# Interface review of a minibinder against methylglyoxal synthase

The starting design is a 70-residue minibinder that lays two helices across a mostly helical surface of methylglyoxal synthase from Pseudoalteromonas translucida.

Target sequence: MDQKIQSLPAKKNIALVAHDGKKAALKLWCIKHLNALSEHTLYATGTTGHLINKTTGLDVIQLLSGPMGGDQQLGAKIAEHEIHMLVFFWDPLASQPHDPDVKALLRLAAVWNIPVACNEVSADMLLSSPLMNVELERTLPDYEKYLATRQIDI

Starting binder sequence: SEDEVPPERYRRLILKFIEQDREMAREAVAEIRRAAREGGPGAREEIRYYAEEVVNHLDDIVVLTKALLQ

Co-folded model of the target and the binder:
Amino acid sequence: MDQKIQSLPAKKNIALVAHDGKKAALKLWCIKHLNALSEHTLYATGTTGHLINKTTGLDVIQLLSGPMGGDQQLGAKIAEHEIHMLVFFWDPLASQPHDPDVKALLRLAAVWNIPVACNEVSADMLLSSPLMNVELERTLPDYEKYLATRQIDI
Amino acid sequence: SEDEVPPERYRRLILKFIEQDREMAREAVAEIRRAAREGGPGAREEIRYYAEEVVNHLDDIVVLTKALLQ
């Protein structure tokens, strides 16, 4: 499949997602990095996004809750180039039926070549990167060219 | 490093999260009571959902309290 280049903007749209057992860790991480995160637009599912916005004043766009399709909504935004970074604190020791699907979200982040952090240390390193607040080129699959070159014989 | 939140503001924000989690737990209990009064299809599943929400908010409060004491 051919590839194309697209820039991630300097001001990023960052998705914040956590399994139930990691939501407090995500809240603490947002407070720790309040100043750095204020440079960006945040997306979060369900009540976690509401609580972060109300508590910190960070610019948080609230997605649907997990049971209402928030992880599908997030996946679509990754594929449509609206999400530029994923912070996903998933719980390897326990998961609930309504927790976001780890494999599905991580696969989309890989396909669309966005930075992803699945724990506090990785998320700290991403926010501290000299690349965090600049335009950053990424290689994407050229899906339009791929579809245009495929024919279905009927 | 120089962009870190001052310690006093950090602790104040933790306390604010604790208060918000407490309020969300109270709202979840109110939803449990409503579902129990009304009944109907899906009431049991609604009660289970909000009961888990109460536990999750309480667990978050414990974690946030430990962070406040550091």
């Amino acid at each position: 499949m051919d590839q194309k280049i697209q820039s991630l903007p300097a001001k990023k749209n960052i998705a914040l997602v956590a399994h139930d057992g990691k939501k407090a860790a995500l809240k603490l991480w947002c407070i720790k990095h309040l100043n750095a995160l204020s440079e960006h637009t945040l997306y979060a599912t369900g009540t976690t996004g509401h609580l972060i916005n109300k508590t910190t004043g960070l610019d948080v766009i609230q997605l649907l809750s997990g049971p209402m399709g928030g992880d599908q909504q997030l996946g679509a935004k990754i594929a449509e180039h609206e999400i530029h970074m994923l912070v996903f604190f998933w719980d390897p020791l326990a998961s609930q039926p309504h927790d976001p699907d780890v494999k599905a979200l991580l696969r989309l982040a890989a396909v669309w070549n966005i930075p992803v952090a699945c724990n506090e240390v990785s998320a700290d390193m991403l926010l501290s990167s000299p690349l965090m607040n600049v335009e950053l080129e990424r290689t994407l699959p050229d899906y339009e060219k791929y579809l245009a070159t495929r024919q279905i014989d009927i | 490093s120089e962009d870190e939140v001052p310690p006093e503001r950090y602790r104040r924000l933790i306390l604010k999260f604790i208060e918000q989690d407490r309020e969300m737990a109270r709202e979840a209990v109110a939803e449990i009571r409503r579902a129990a009064r009304e009944g109907g299809p899906g009431a049991r599943e609604e009660i289970r959902y909000y009961a888990e929400e109460v536990v999750n908010h309480l667990d978050d409060i414990v974690v946030l309290t430990k962070a406040l004491l550091q």

On binder helix 1, Y10, L13, I14 and F17 cover a largely nonpolar patch around target L28, I31 and T55. Helix 2 runs past target D20, A24, K27 and L28, while the binder's N-terminal loop reaches target L34 and N35. All structures here are models, and every effect on binding is a computed estimate with no experimental test. Substitutions are always in the binder, and each variant is compared with its parent, the best design up to that point.

1. E52R/L64F gives a predicted gain. On helix 2, L64 meets only target L28, whereas F64 spans target A24, K27 and L28. E52 grazes target Q96 and H98, and its replacement rests against target P97. Binder Q20 gains a hydrogen bond to target T55, although binder F17 loses target L51, I52 and T56. The broader ring plausibly covers the target helix better, but either substitution could be responsible. Both are carried forward.

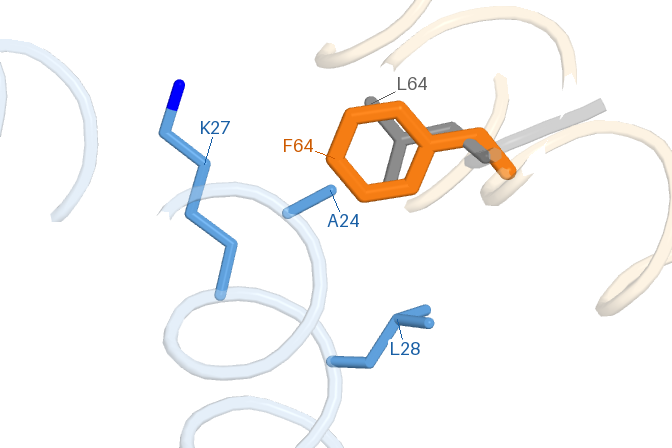
L64F is shown with the old side chain in gray, the new one in orange, and target A24, K27 and L28 in blue. Here and below, any dashes link polar atoms that lie close in one sampled model; the discussion ignores those that don't recur across predictions.

2. L13M/I14L leaves predicted binding about the same. On helix 1, M13 keeps leucine's contacts with target I31 and T55 and extends to target L34 and T56. Next to it, L14 retains target I31 but gives up target L28, as does binder A67. The added and lost packing may offset each other. The parent is kept.

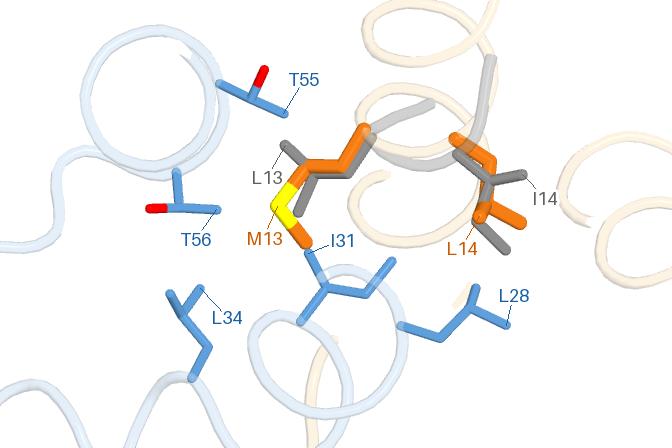
L13M/I14L is shown with target L28, I31, L34, T55 and T56.

3. N56R/D60N is not expected to change affinity appreciably. On helix 2, R56 trades asparagine's hydrogen bonds to target D20 and Q96 for packing and a salt bridge with that aspartate. It also comes close to the positive charge of target K23, which may cancel the benefit. Binder position 60 touches target A24 with either side chain. Neither substitution is retained.

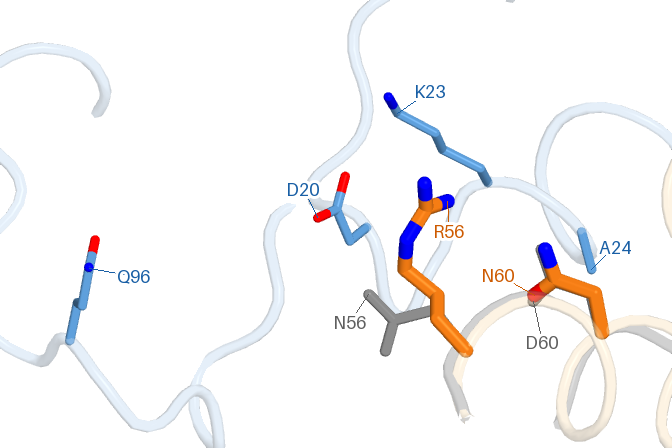
N56R/D60N appears beside target D20, K23, A24 and Q96.

4. L13Y/N56K is about as likely to bind as the parent, by the model. Y13 adds target L34 and T56 to leucine's contacts, and K56 forms a salt bridge with target D20 in place of asparagine's hydrogen bonds. There appears to be room for a ring at binder position 13, but the contacts do not explain why wider coverage brings no benefit. The parent stands.

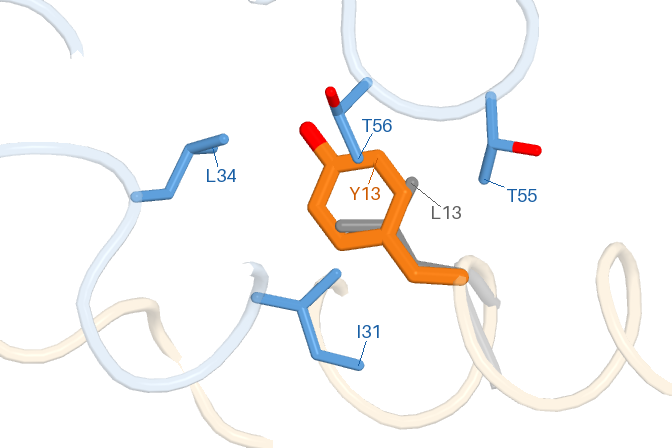
L13Y is drawn with target I31, L34, T55 and T56.

5. Y10L/I14V is predicted to be roughly neutral. L10 keeps tyrosine's contact with target I31, while the shorter V14 only brushes target L28 and I31, both of which isoleucine sits against. Binder V5 also loses target L34. This stretch of helix 1 seems to tolerate smaller nonpolar side chains, though the variant is not adopted.

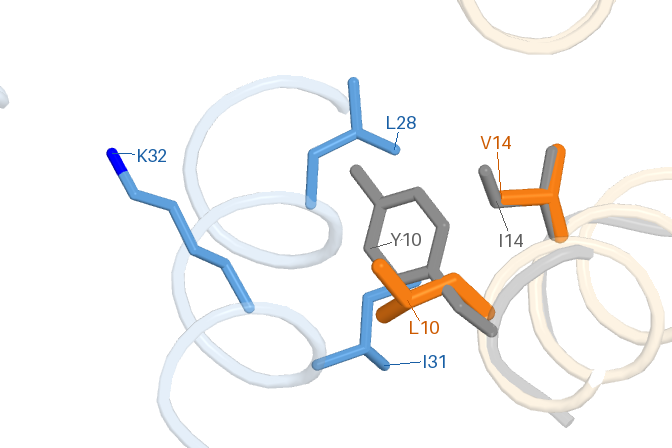
Y10L/I14V is shown near target L28, I31 and K32.

6. E4D/L13M is expected to enhance affinity. Binder position 4, in the loop, has only a glancing contact with target N35 before and after. M13 again reaches target L34 and T56 as well as I31 and T55. A flexible, nonpolar chain fitting between two target helices is the more visible explanation, but methionine brought no net gain alongside I14L, and E4D may contribute. Both substitutions enter the parent.

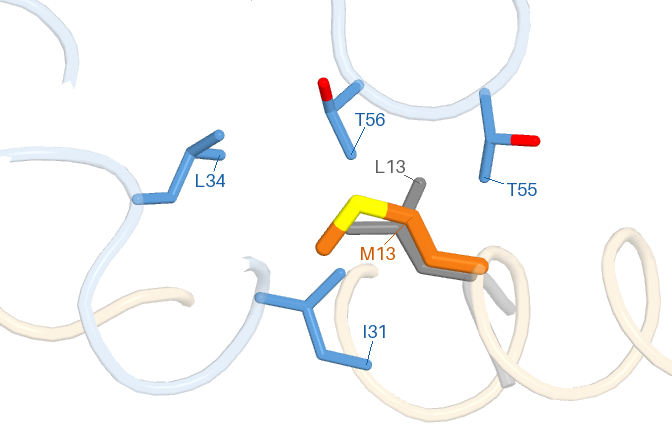
L13M appears among target I31, L34, T55 and T56.

7. Y10W/M13E produces a large predicted loss. W10 adds target L28 and K32 to the existing contact with I31. E13, however, keeps only target I31, giving up L34, T55 and T56. Placing a carboxylate against this largely nonpolar surface probably carries a desolvation cost, although the bulky tryptophan could also disturb its neighbors. The variant is dropped.

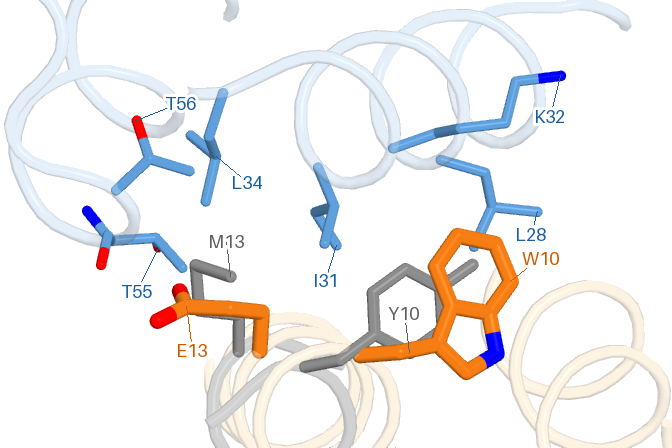
Y10W/M13E is drawn with target L28, I31, K32, L34, T55 and T56.

8. R52S/V63Y is a poorer predicted binder. R52 lies against target Q96 in this parent, whereas S52 finds no stable partner. Y63 extends valine's contact with target A24 to A25 and L28, but binder N56 loses its hydrogen bonds to target D20 and Q96. The serine may loosen helix 2 from the target loops, or the tyrosine may shift how that helix sits. The parent is unchanged.

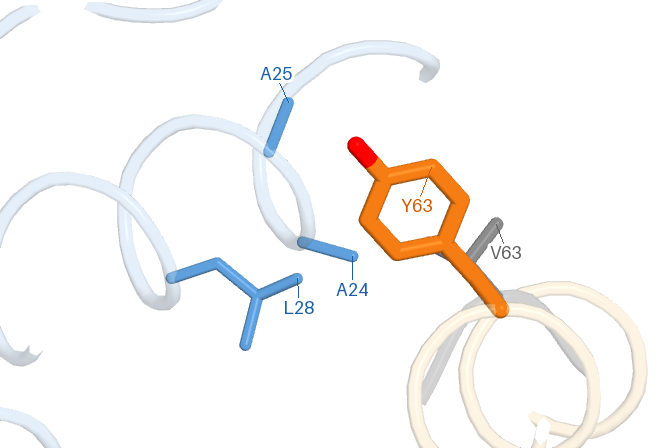
V63Y is shown beside target A24, A25 and L28.

9. I14L/F17Q is expected to reduce affinity sharply. F17 lies against target K27, I31 and T55, and glutamine replaces that packing with a hydrogen bond to the threonine. L14 also draws back from target L28 and I31. Since I14L was tolerated in variant 2, loss of the aromatic ring is the likelier cause. Neither substitution is kept.

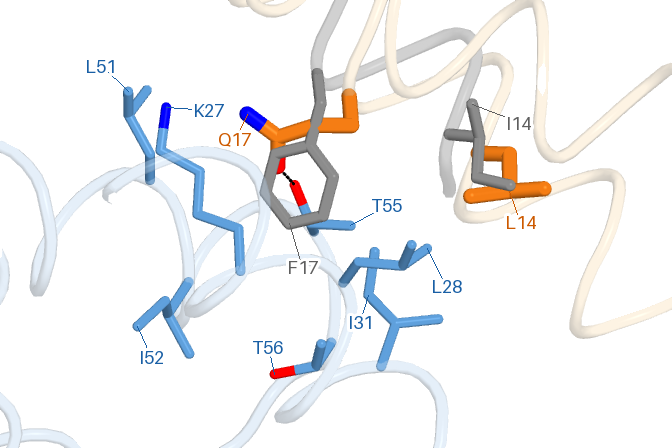
I14L/F17Q appears with target K27, L28, I31, L51, I52, T55 and T56.

10. M13T/F17Q is far less likely to bind, by the model. T13 holds target I31 and T56 but loses L34 and T55, and Q17 again offers just a hydrogen bond to target T55. Binder Q20 loses its own bond to that threonine. New contacts from binder D4 to target H33, L34 and N35 do not make up the difference, suggesting that nonpolar bulk on helix 1 matters more than loop contacts. The parent remains.

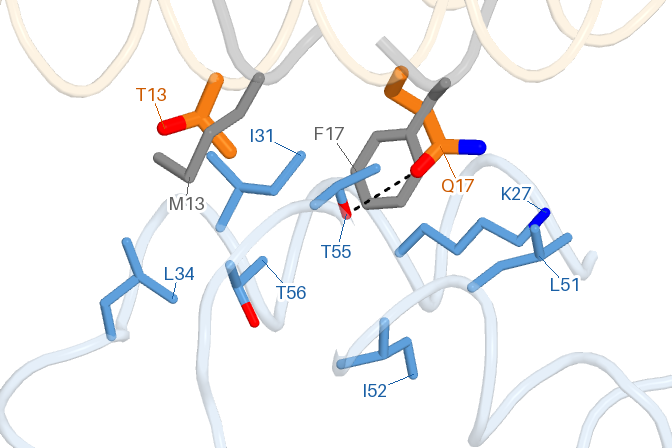
M13T/F17Q is shown with target K27, I31, L34, L51, I52, T55 and T56.

11. Y10R/I14L makes little predicted difference. R10 has a fainter contact with target I31 than tyrosine does, and L14 keeps target I31 while losing L28. Binder R9 and K16 gain hydrogen bonds to the target backbone at T56 and K54, respectively, which may compensate. The variant is set aside, but its tolerance of I14L further implicates F17Q in variant 9.

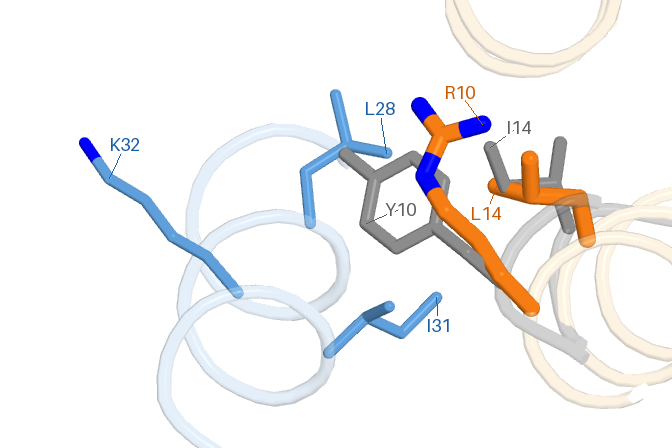
Y10R/I14L is drawn near target L28, I31 and K32.

12. E2S/D4S leaves expected affinity essentially level. The backbone of S2 forms a hydrogen bond to target N35, which E2 only skims, and binder position 4 stays at the edge of that same residue. These two acidic side chains in the loop appear dispensable. The parent is retained.

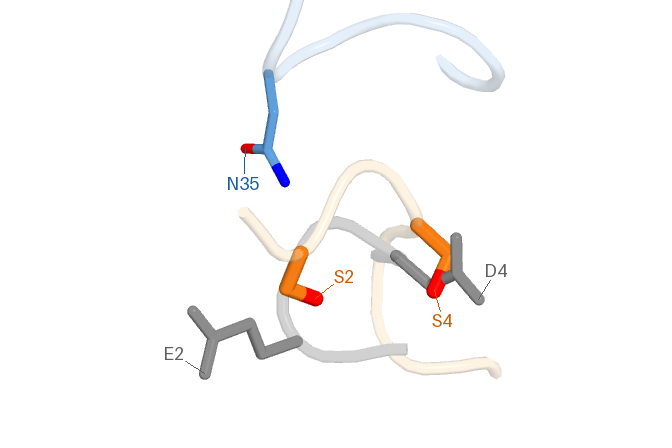
E2S/D4S is shown with target N35.

13. Y10R/D60A is a comparable predicted binder to the parent. Here R10 maintains the contact with target I31, while A60 largely withdraws from target A24. Binder N56 loses its hydrogen bond to target D20, and binder F17 picks up target I52. Together with variant 3, this suggests that binder position 60 need not be acidic in these parents. Neither substitution goes forward.

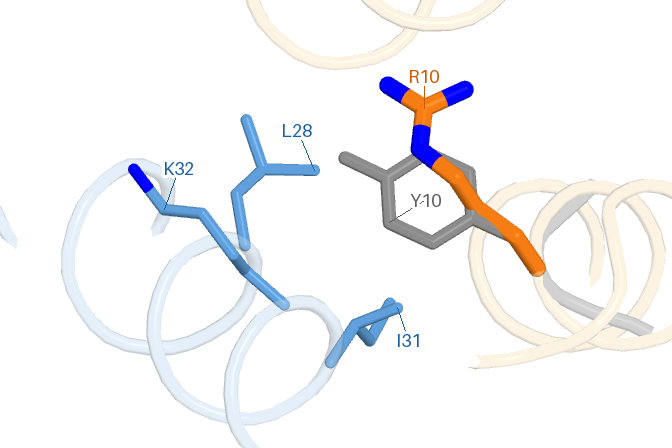
Y10R appears beside target L28, I31 and K32.

14. Y10R/Y49F yields a slight predicted gain. R10 meets target I31 as tyrosine does, and on helix 2, F49 has less contact with target H98 than Y49. Binder F17 gains target I52 while binder I14 loses target I31, but both shifts also occur in variant 13. The contacts give no clear reason for the gain. This variant becomes the parent.

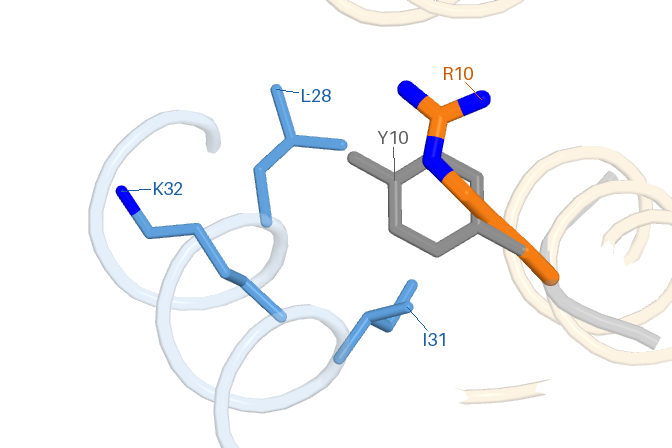
Y10R is drawn with target L28, I31 and K32.

15. D3S/M13F brings no clear predicted change. F13 covers target I31, L34, T55 and T56, just as methionine does, again suggesting room for an aromatic side chain. S3 exchanges a backbone hydrogen bond to target N35 for contact with target K32, and nearby loop residues settle against target K32 and H33. The parent stays in place.

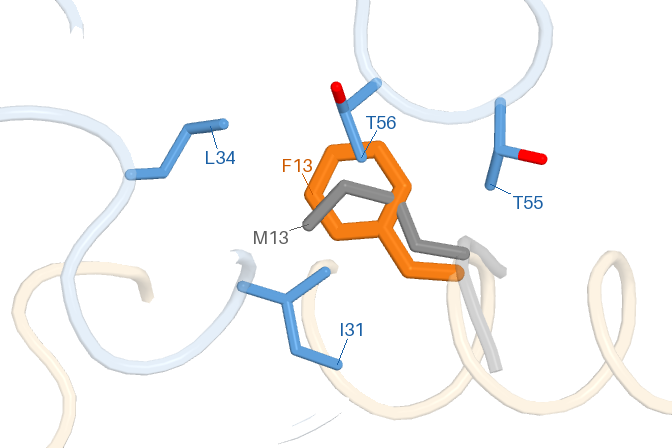
M13F is shown among target I31, L34, T55 and T56.

16. M13S/N56H results in a large predicted loss. S13 reaches only target I31, losing L34, T55 and T56. H56 stays with target D20, resting against it and hydrogen bonding to its backbone. Other replacements for binder N56 were tolerated, so the small, polar serine is the more probable cause, though histidine is not tested alone. The variant is discarded.

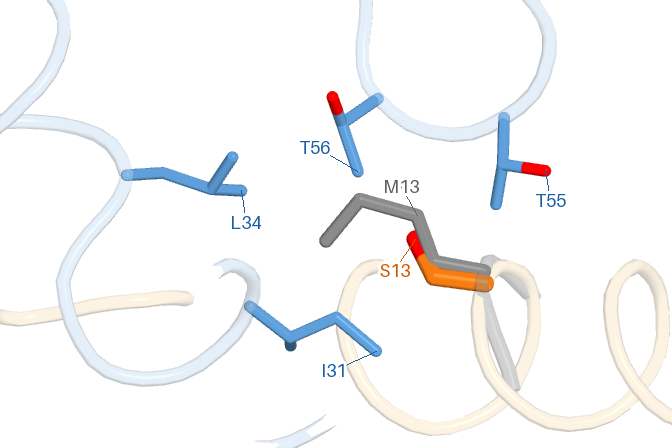
M13S appears with target I31, L34, T55 and T56.

The best design overall is variant 14, which carries E4D/Y10R/L13M/Y49F/E52R/L64F. It is a far better predicted binder than the start, and its interface is modeled with confidence.

Final binder sequence: SEDDVPPERRRRMILKFIEQDREMAREAVAEIRRAAREGGPGAREEIRFYAREVVNHLDDIVVFTKALLQ

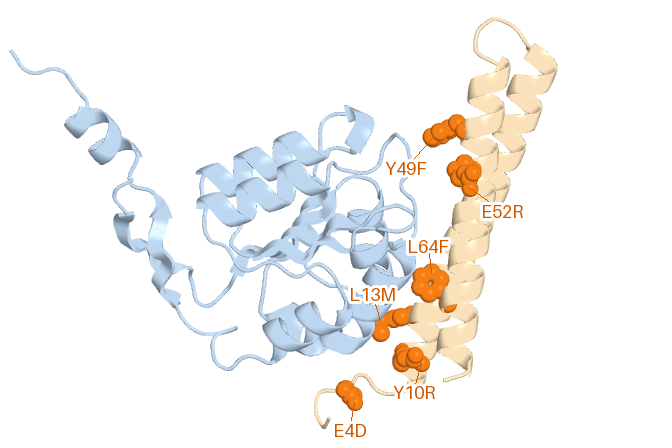
The final complex shows the target in pale blue, the binder in pale orange, and side chains that differ from the start as orange spheres.

The predictions favor a binder that covers the surface around target I31 and T55 with substantial nonpolar side chains at binder positions 13 and 17. Methionine suits position 13, with phenylalanine and tyrosine tolerated, and position 17 is best left as phenylalanine. On helix 2, they favor F64 across target A24, K27 and L28, together with R52 near target Q96. These assignments are inferences, since every variant pairs two substitutions.

Binder positions 10, 14 and 60 and the N-terminal loop appear more permissive, and a salt bridge from binder position 56 to target D20 offers no evident predicted advantage. The changes to avoid, by the model, are a small polar or acidic residue at binder position 13, trading the ring at position 17 for a hydrogen bond, and combining R52S with V63Y.